# Redesigning a minibinder for a short subunit dehydrogenase

Our target was a short subunit dehydrogenase: MTGANRGLGRHFARRLLERNFWGTLAVVRAFAPVLSANGGGAILNVLSAQSWHAYPGTNGYHASKAAHWALTKGVRLELAEQGTLVTGLHLGAVDTDFSAGYDGPKSDPGVTVRAGLDGIEAGEVEVIADAWRAHVKQALAGHPTRLSDEIRAGFV

Our starting minibinder was: MPFTAEEARAIFARLRADGILSDDGAERITSSDEHVAFRRTVDPDYTVPFAVRQLGGRYIVIIFDEDARLN

Predicted structure:
Amino acid sequence: MTGANRGLGRHFARRLLERNFWGTLAVVRAFAPVLSANGGGAILNVLSAQSWHAYPGTNGYHASKAAHWALTKGVRLELAEQGTLVTGLHLGAVDTDFSAGYDGPKSDPGVTVRAGLDGIEAGEVEVIADAWRAHVKQALAGHPTRLSDEIRAGFV
Amino acid sequence: MPFTAEEARAIFARLRADGILSDDGAERITSSDEHVAFRRTVDPDYTVPFAVRQLGGRYIVIIFDEDARLN
């Protein structure tokens, strides 16, 4: 179970894009001048393996996270001149109130955010929280159906 | 270095003035870090959970997706 069982219609996909792309952009735009005025800072965008690959039934969520990742890459370039690091943290399910209905593997939220913060301290622009996300990332350079069998088999 | 209460209030006042945060949103500032500033914008369809912390003298803005939001 991927945890992306919320809504199947056009309205659900629109809400995800409004949040994961436009909402993220609004926060970045609000903080960019504040971060600049303080000599540069960092932005940690919490992303997903679904930035890179869909699971069956998750097209809306996948599209929203792909857009979120695209935004992360773009603002990374734009904010580099002011000295603001933009780091993408790719993780699976996090054990929070929001994910309480998800029965698959979950990460401790404190441990997961700390991995992202450690990456920022080290100057990393991308933090990949586990082996499956790393595997999905590496597959991007390969054939478009490289992961299809693994995904249909339920790998997460 | 932690966020001071004065710094936190100034940032949130600016976000409100820019229409990014609304007055009806929830806000939490914890200890030496501002952990969660969960706010609805004036459009309730795209509330984005985020937190602001400091690490090594720099401000860190953490932008969560829906699945990572605390509360």

Every structure and binding outcome here was a computed prediction, with no experiment behind it.

## Y59M, D65Y, E66Y

We began with Y59M, D65Y and E66Y. The binder's strand residue Tyr59 touched target Asn38, while its loop residues Asp65 and Glu66 formed salt bridges with target Lys65 and Arg19, respectively.

As modeled, binding appeared unaffected, so the starting design remained the incumbent. In a shifted pose, Met59 reached target Phe31, Val34 and Leu35, and the tyrosines lay against the former salt-bridge partners. Added packing may have offset the lost charge pairs.

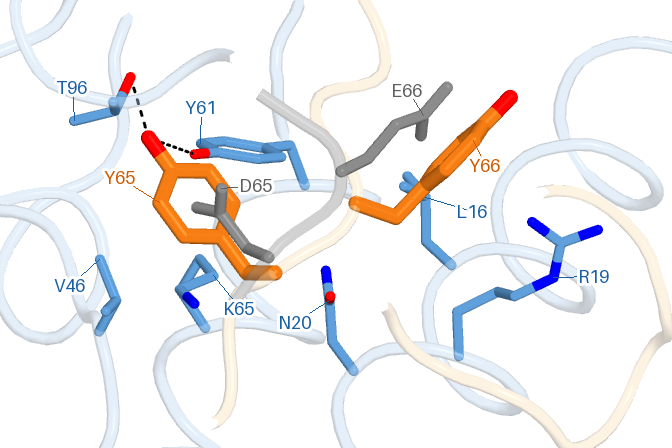
D65Y and E66Y near target Arg19 and Lys65, with old side chains gray, new ones orange and target residues blue. Here and below, any dashes link polar atoms that lie close in one sampled model; the text counts only contacts that most of the models share.

## A17R, Y46F, Y59L

Next came A17R, Y46F and Y59L. Helical Ala17 had no steady contact, strand residue Tyr46 touched target Glu18, Arg19 and Gly23, and Tyr59 met target Asn38.

These seemed to help predicted binding and were kept. Arg17 stayed free, Phe46 retained only target Glu18, and Leu59 settled against target Leu35, plausibly a better hydrophobic match.

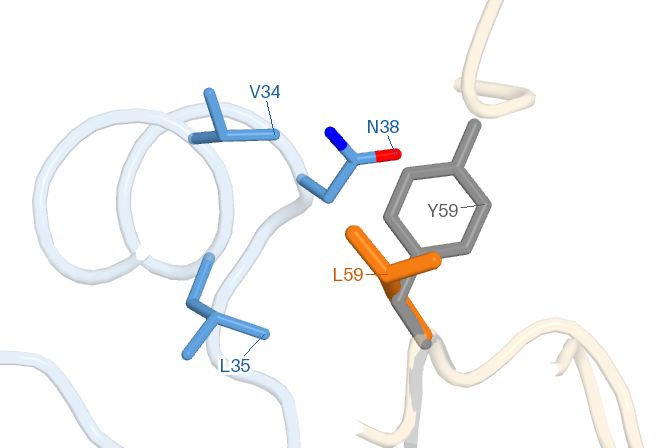
Y59L beside target Val34, Leu35 and Asn38.

## I11F, D45Q

I11F altered a helix residue resting on target Phe31 and Val34, and D45Q a loop residue touching target Arg15.

Predicted affinity held, and the incumbent stayed. The pose shifted, with Phe11 keeping the same partners and Gln45 letting go. The larger ring apparently added little.

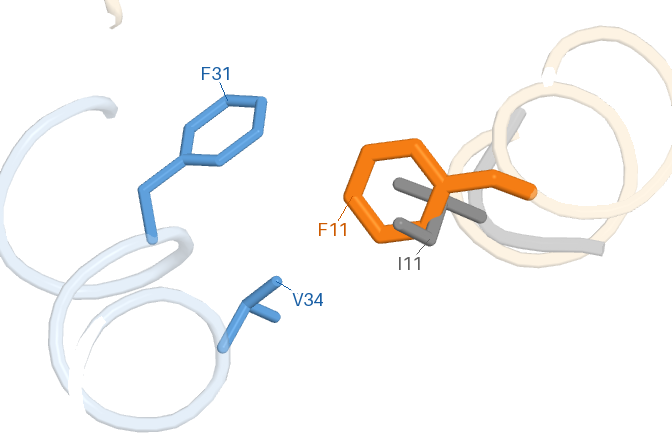
I11F near target Phe31 and Val34, with the old binder laid onto the new pose.

## L15K, I20N, P49I, R58G

This step combined L15K, I20N, P49I and R58G. Helical Leu15 and loop residue Ile20 covered target Ala30 and Ala26. On the strands, Pro49 grazed target Arg19, and Arg58 hydrogen-bonded to the backbone of target Ile120.

Computed binding was down, and the changes were dropped. No reliable pose emerged, so we could only suspect that polar side chains suited those alanines poorly.

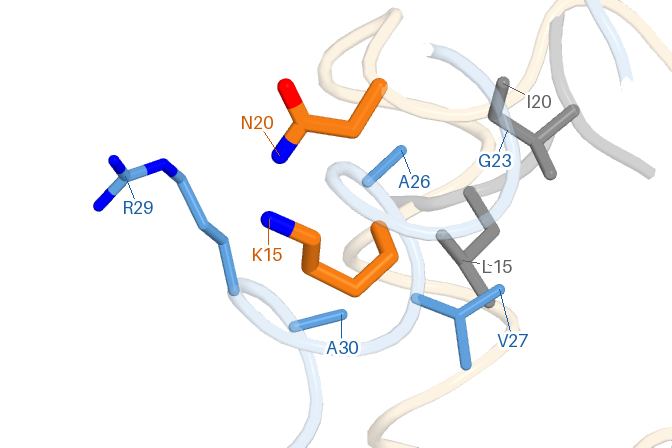
L15K and I20N near target Ala26 and Ala30, with the variant laid onto the earlier pose.

## P44R, F50H, L59F, E66D

Then came P44R, F50H, L59F and E66D. Loop residue Pro44 skimmed target Arg15 and Arg19, strand residue Phe50 covered target Val27 and Phe31, Leu59 met target Leu35, and Glu66 touched target Phe98.

Predicted binding dropped sharply, and nothing was kept. The binder could not be placed with confidence. A polar histidine on a hydrophobic patch, crowding at 59 or repulsion between arginines could each have contributed.

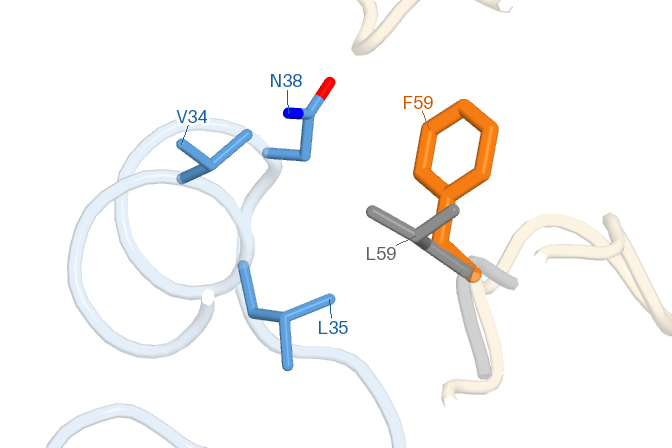
L59F beside target Val34, Leu35 and Asn38.

## R53Y, R58L, F64L

Before R53Y, R58L and F64L, strand residue Arg53 brushed target Leu117, Arg58 held target Gly41 and Ile120, and loop residue Phe64 rested on target Val46.

The prediction was unfavorable, and the incumbent stood. The pose moved, Tyr53 made only glancing contacts, Leu58 lost the hydrogen bond, and Leu64 left target Val46. Those losses probably added up.

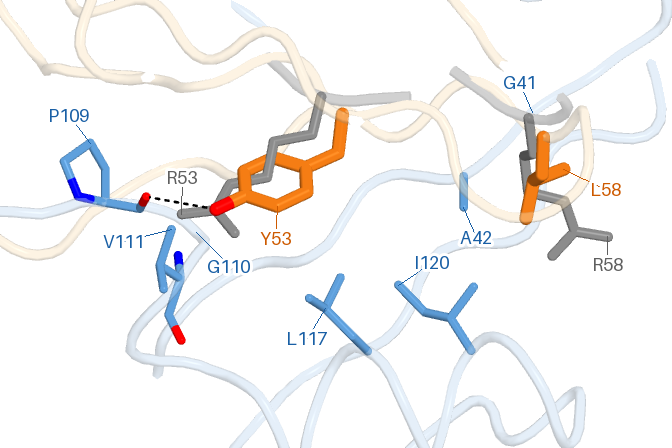
R58L and R53Y near target Gly41, Leu117 and Ile120.

## F46Y, L59Y

F46Y and L59Y restored the original tyrosines where Phe46 touched target Glu18 and Leu59 touched target Leu35.

In the model this impaired binding, so neither stayed. Tyr46 moved to target Arg19, Tyr59 spread across target Val34, Leu35 and Asn38, and binder Arg58 lost its hydrogen bond. Since binder Arg17 remained, the earlier gain likely came from position 46, 59 or both.

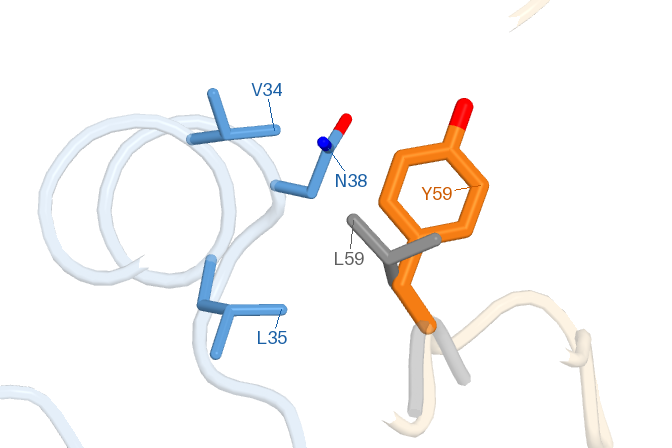
L59Y beside target Val34, Leu35 and Asn38.

## R40W, I60V, E66D, R69F

We turned to R40W, I60V, E66D and R69F. On the strands, Arg40 had no steady partner, while Ile60 touched target Ala42, Leu117 and Ile120. In the loop, Glu66 met target Phe98 and Arg69 grazed target Pro109.

The set seemed to help computed binding and became the incumbent. Trp40 covered target Ala26, Val27 and Ala30, and Phe69 nestled among target Val46, Leu91, Val94, Pro109 and Val113. Val60 kept only target Ala42, while Asp66 hydrogen-bonded to target Phe98's backbone. Burying hydrophobic surface under the rings was the likeliest explanation, though no change was isolated.

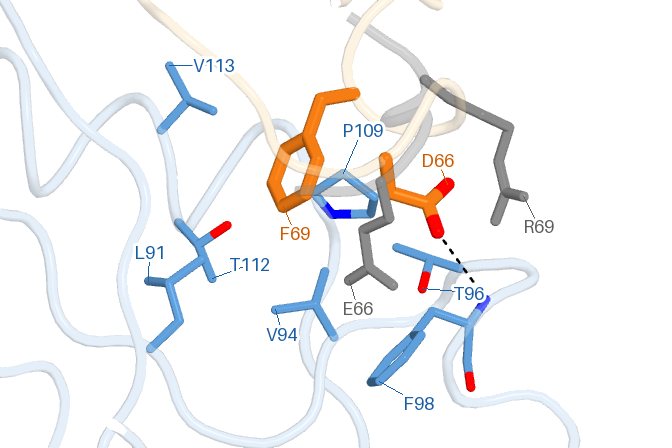
R69F and E66D near target Val94, Phe98 and Val113.

## H35Y, V52L

H35Y changed a loop residue with no steady partner, and V52L a strand residue on target Phe31.

Predicted affinity improved, and both were carried forward. Leu52 stayed on target Phe31, Tyr35 reached target Pro109 and Val113, and binder Glu34 joined it along the target's Gly110–Arg114 stretch. Widening the interface may have helped.

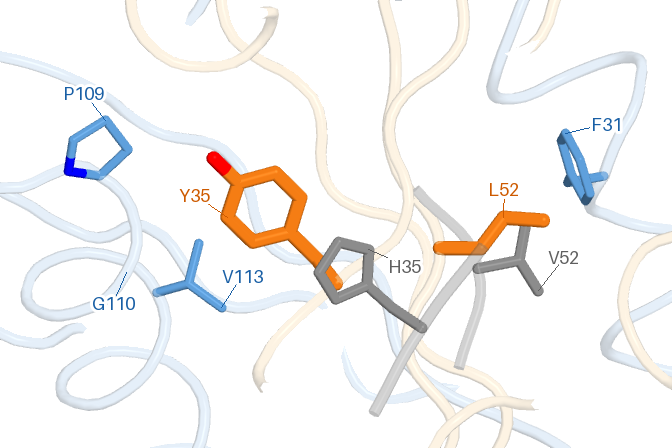
H35Y and V52L with target Phe31, Pro109 and Val113.

## Y35R, R53G, V60A, D65F

Next were Y35R, R53G, V60A and D65F. Tyr35 lay on target Pro109 and Val113, Arg53 and Val60 both touched target Leu117, and Asp65 paired with target Lys65.

Modeled binding was far down, and the set was discarded. Arg35 and Gly53 made no steady contact, Ala60 hardly reached the target, and Phe65 traded the salt bridge for target Val46. Lost packing at several sites probably mattered.

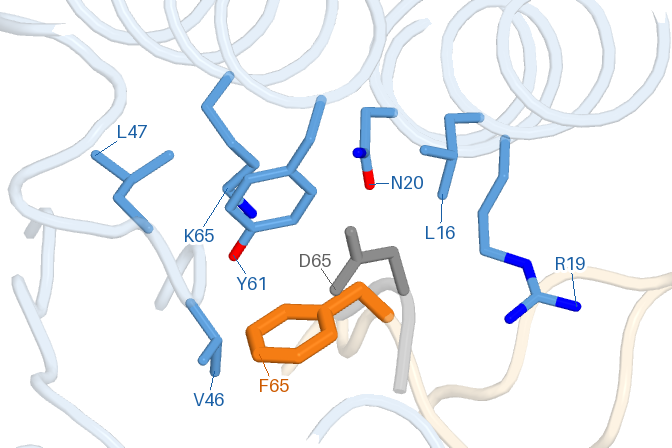
D65F near target Arg19, Val46 and Lys65.

## R53E, L59Y, I63N, F64S

This step made R53E, L59Y, I63N and F64S. Arg53, Leu59 and Phe64 touched target Leu117, Leu35 and Val46, respectively, and strand residue Ile63 sat against target Thr24, Val27 and Ile43.

Predicted binding fell, leaving the incumbent in place. Asn63 gained a hydrogen bond to target Asn45 but lost target Val27 and Ile43, and Tyr59 left target Leu35. The new bond seemingly could not repay the lost hydrophobic contact.

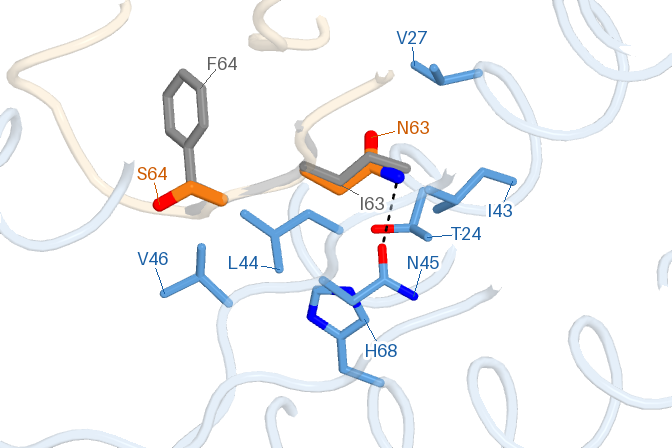
I63N and F64S near target Val27, Asn45 and Val46.

## E34L, R58K, D67K, F69Y

Then came E34L, R58K, D67K and F69Y. Loop residues Glu34 and Asp67 formed salt bridges with target Arg114 and Arg19, Arg58 touched target Gly41 and Ala42, and Phe69 occupied its hydrophobic patch.

The computed call was unfavorable, and none survived. The pose shifted, Lys58 only brushed the target, and the other three lost steady contact. Lys67 may have been repelled by target Arg19, and Tyr69's hydroxyl may have resisted burial.

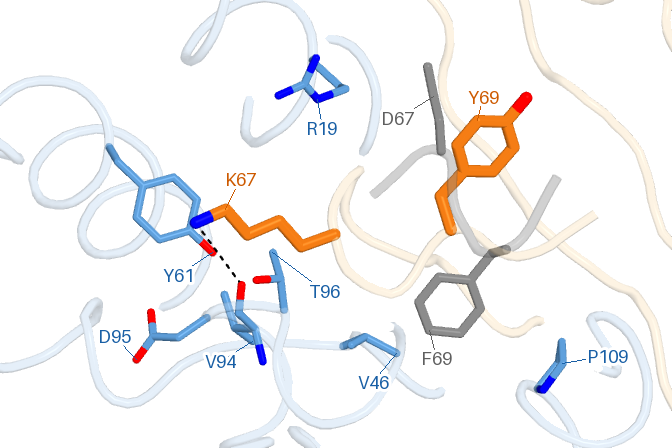
F69Y and D67K near target Arg19, Val46 and Val94.

## R28L, A68S

R28L changed a strand residue without steady contact, and A68S a loop residue skimming target Pro109.

Modeled binding appeared unchanged, so neither was kept. Leu28 stayed free, while Ser68 touched target Thr96 and hydrogen-bonded to target Asp97's backbone. Binder Glu34 lost its packing, perhaps canceling that gain.

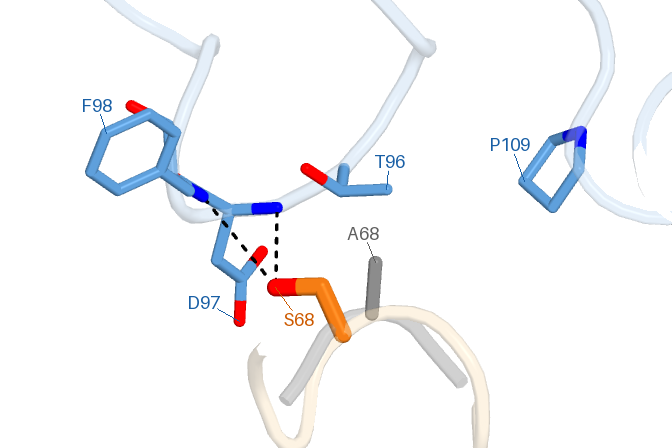
A68S near target Thr96, Asp97 and Pro109.

## R9E, F12V, A26V, A68S

A68S returned alongside R9E and F12V in the helix and A26V in a strand. Ala68 grazed target Pro109, and the others had no steady partners.

Together they seemed to help predicted binding, and all were adopted. Ser68 merely brushed target Thr96, and the rest stayed unengaged. Packing was gained and lost elsewhere, but the contacts did not explain the result.

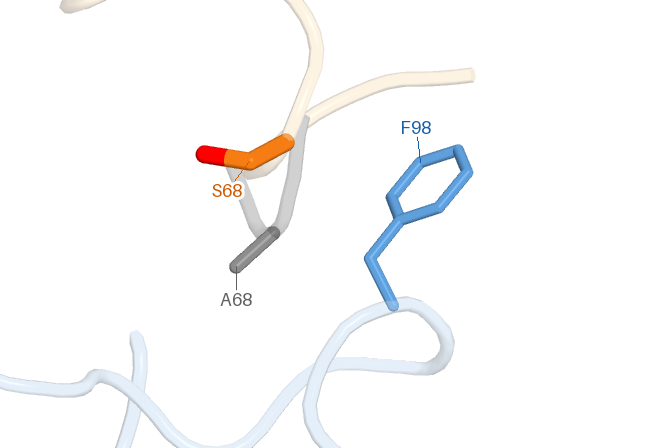
A68S near target Phe98, with the old binder laid onto the new pose.

## L55M, R58I, V60L, S68E

We moved to L55M, R58I, V60L and S68E. Strand residue Leu55 covered target Leu117, Ile120 and Glu121, Arg58 and Val60 touched target Gly41 and Ala42, and Ser68 skimmed target Thr96.

Expected affinity was maintained, as was the incumbent. Met55 and Ile58 kept the same partners, Leu60 added target Ile43, Leu44 and Ile120, and Glu68 disengaged. These strand positions apparently tolerated other hydrophobic shapes.

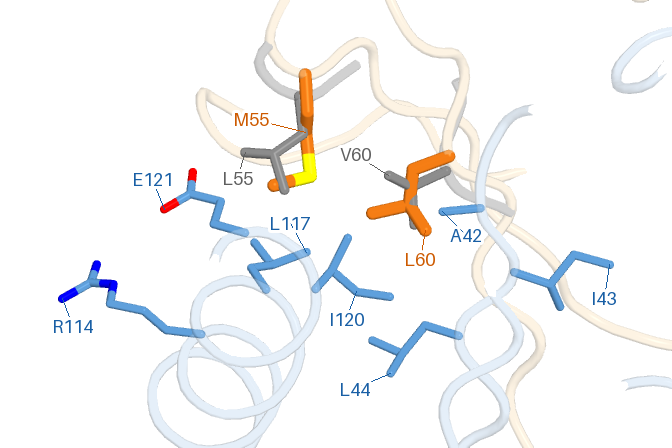
V60L and L55M near target Ala42, Leu117 and Ile120.

## W40E, S68D, L70A

Before W40E, S68D and L70A, Trp40 covered target Ala26, Val27 and Ala30, while loop residues Ser68 and Leu70 made little or no contact.

Predicted binding was down, and the changes were set aside. None of the new residues held a steady contact, making the lost tryptophan packing the likeliest cause.

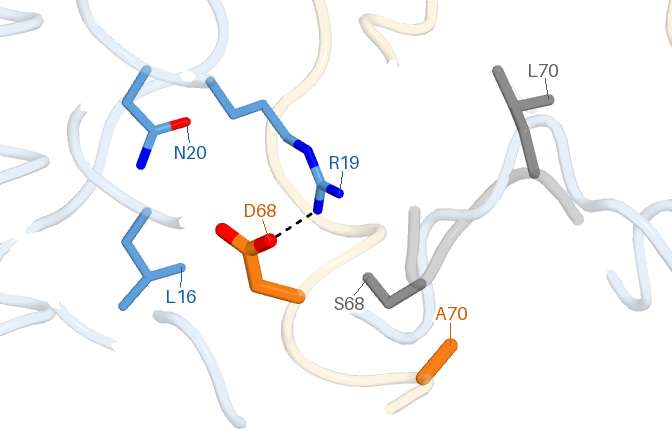
S68D and L70A near target Leu16, Arg19 and Asn20, with the old binder laid onto the new pose.

## L15I, F50Y, D66E

This step tried L15I, F50Y and D66E. Leu15 touched target Phe31 and Val34, Phe50 covered target Val27 and Phe31, and Asp66 grazed target Tyr61.

Computed binding dropped, and the incumbent held. Ile15 and Tyr50 kept the same partners, but Glu66 approached target Asp97. Charge repulsion, or a hydroxyl on a hydrophobic patch, may have been responsible.

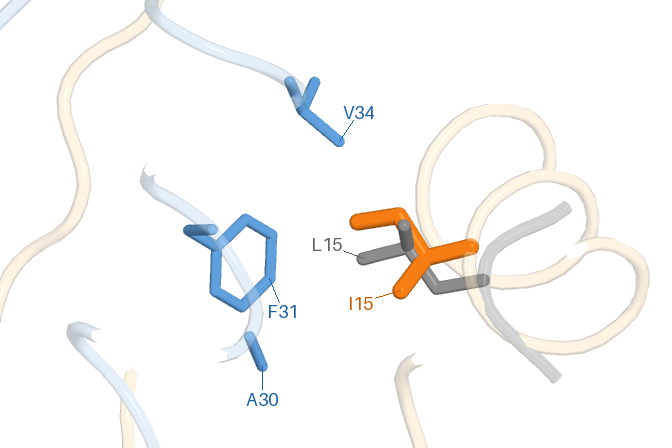
L15I beside target Ala30, Phe31 and Val34.

## The changes carried forward

The best design carried R9E, F12V, A17R, A26V, H35Y, R40W, Y46F, V52L, Y59L, I60V, E66D, A68S and R69F. It was predicted to bind far better than the start, with a confidently modeled interface.

Its sequence was: MPFTAEEAEAIVARLRRDGILSDDGVERITSSDEYVAFRWTVDPDFTVPFALRQLGGRLVVIIFDDDSFLN

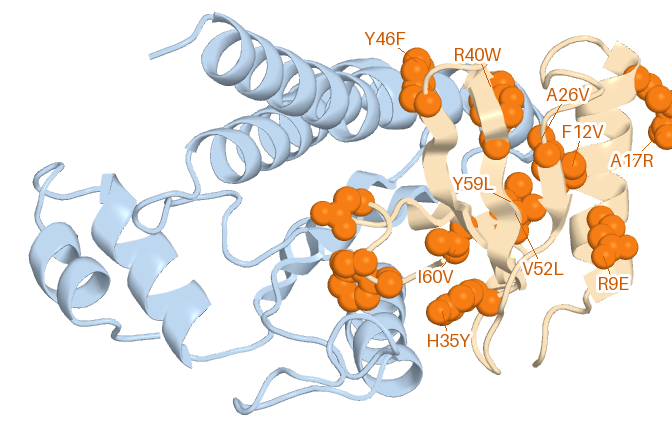
The final complex, with the target pale blue, the binder pale orange and side chains that differ from the start as orange spheres.

So what did this target want? The predictions favored a binder strand whose Leu59, Val61 and Ile63 paired backbone to backbone with target Ala42, Leu44 and Val46. Their hydrophobic side chains, with binder Leu15, Trp40, Phe50 and Leu52, covered the target's helical face from Thr24 to Leu35.

Around that core, the favored designs placed aromatic rings at binder positions 35, 46 and 69, and acids at 34, 65 and 67, opposite target Arg114, Lys65 and Arg19.

The predictions argued against polar replacements at binder positions 15, 40, 50 and 63, aromatics at 59, added hydroxyls at 50 and 69, and positive charge at 67. Because the changes came in groups, each single-position preference remained an inference.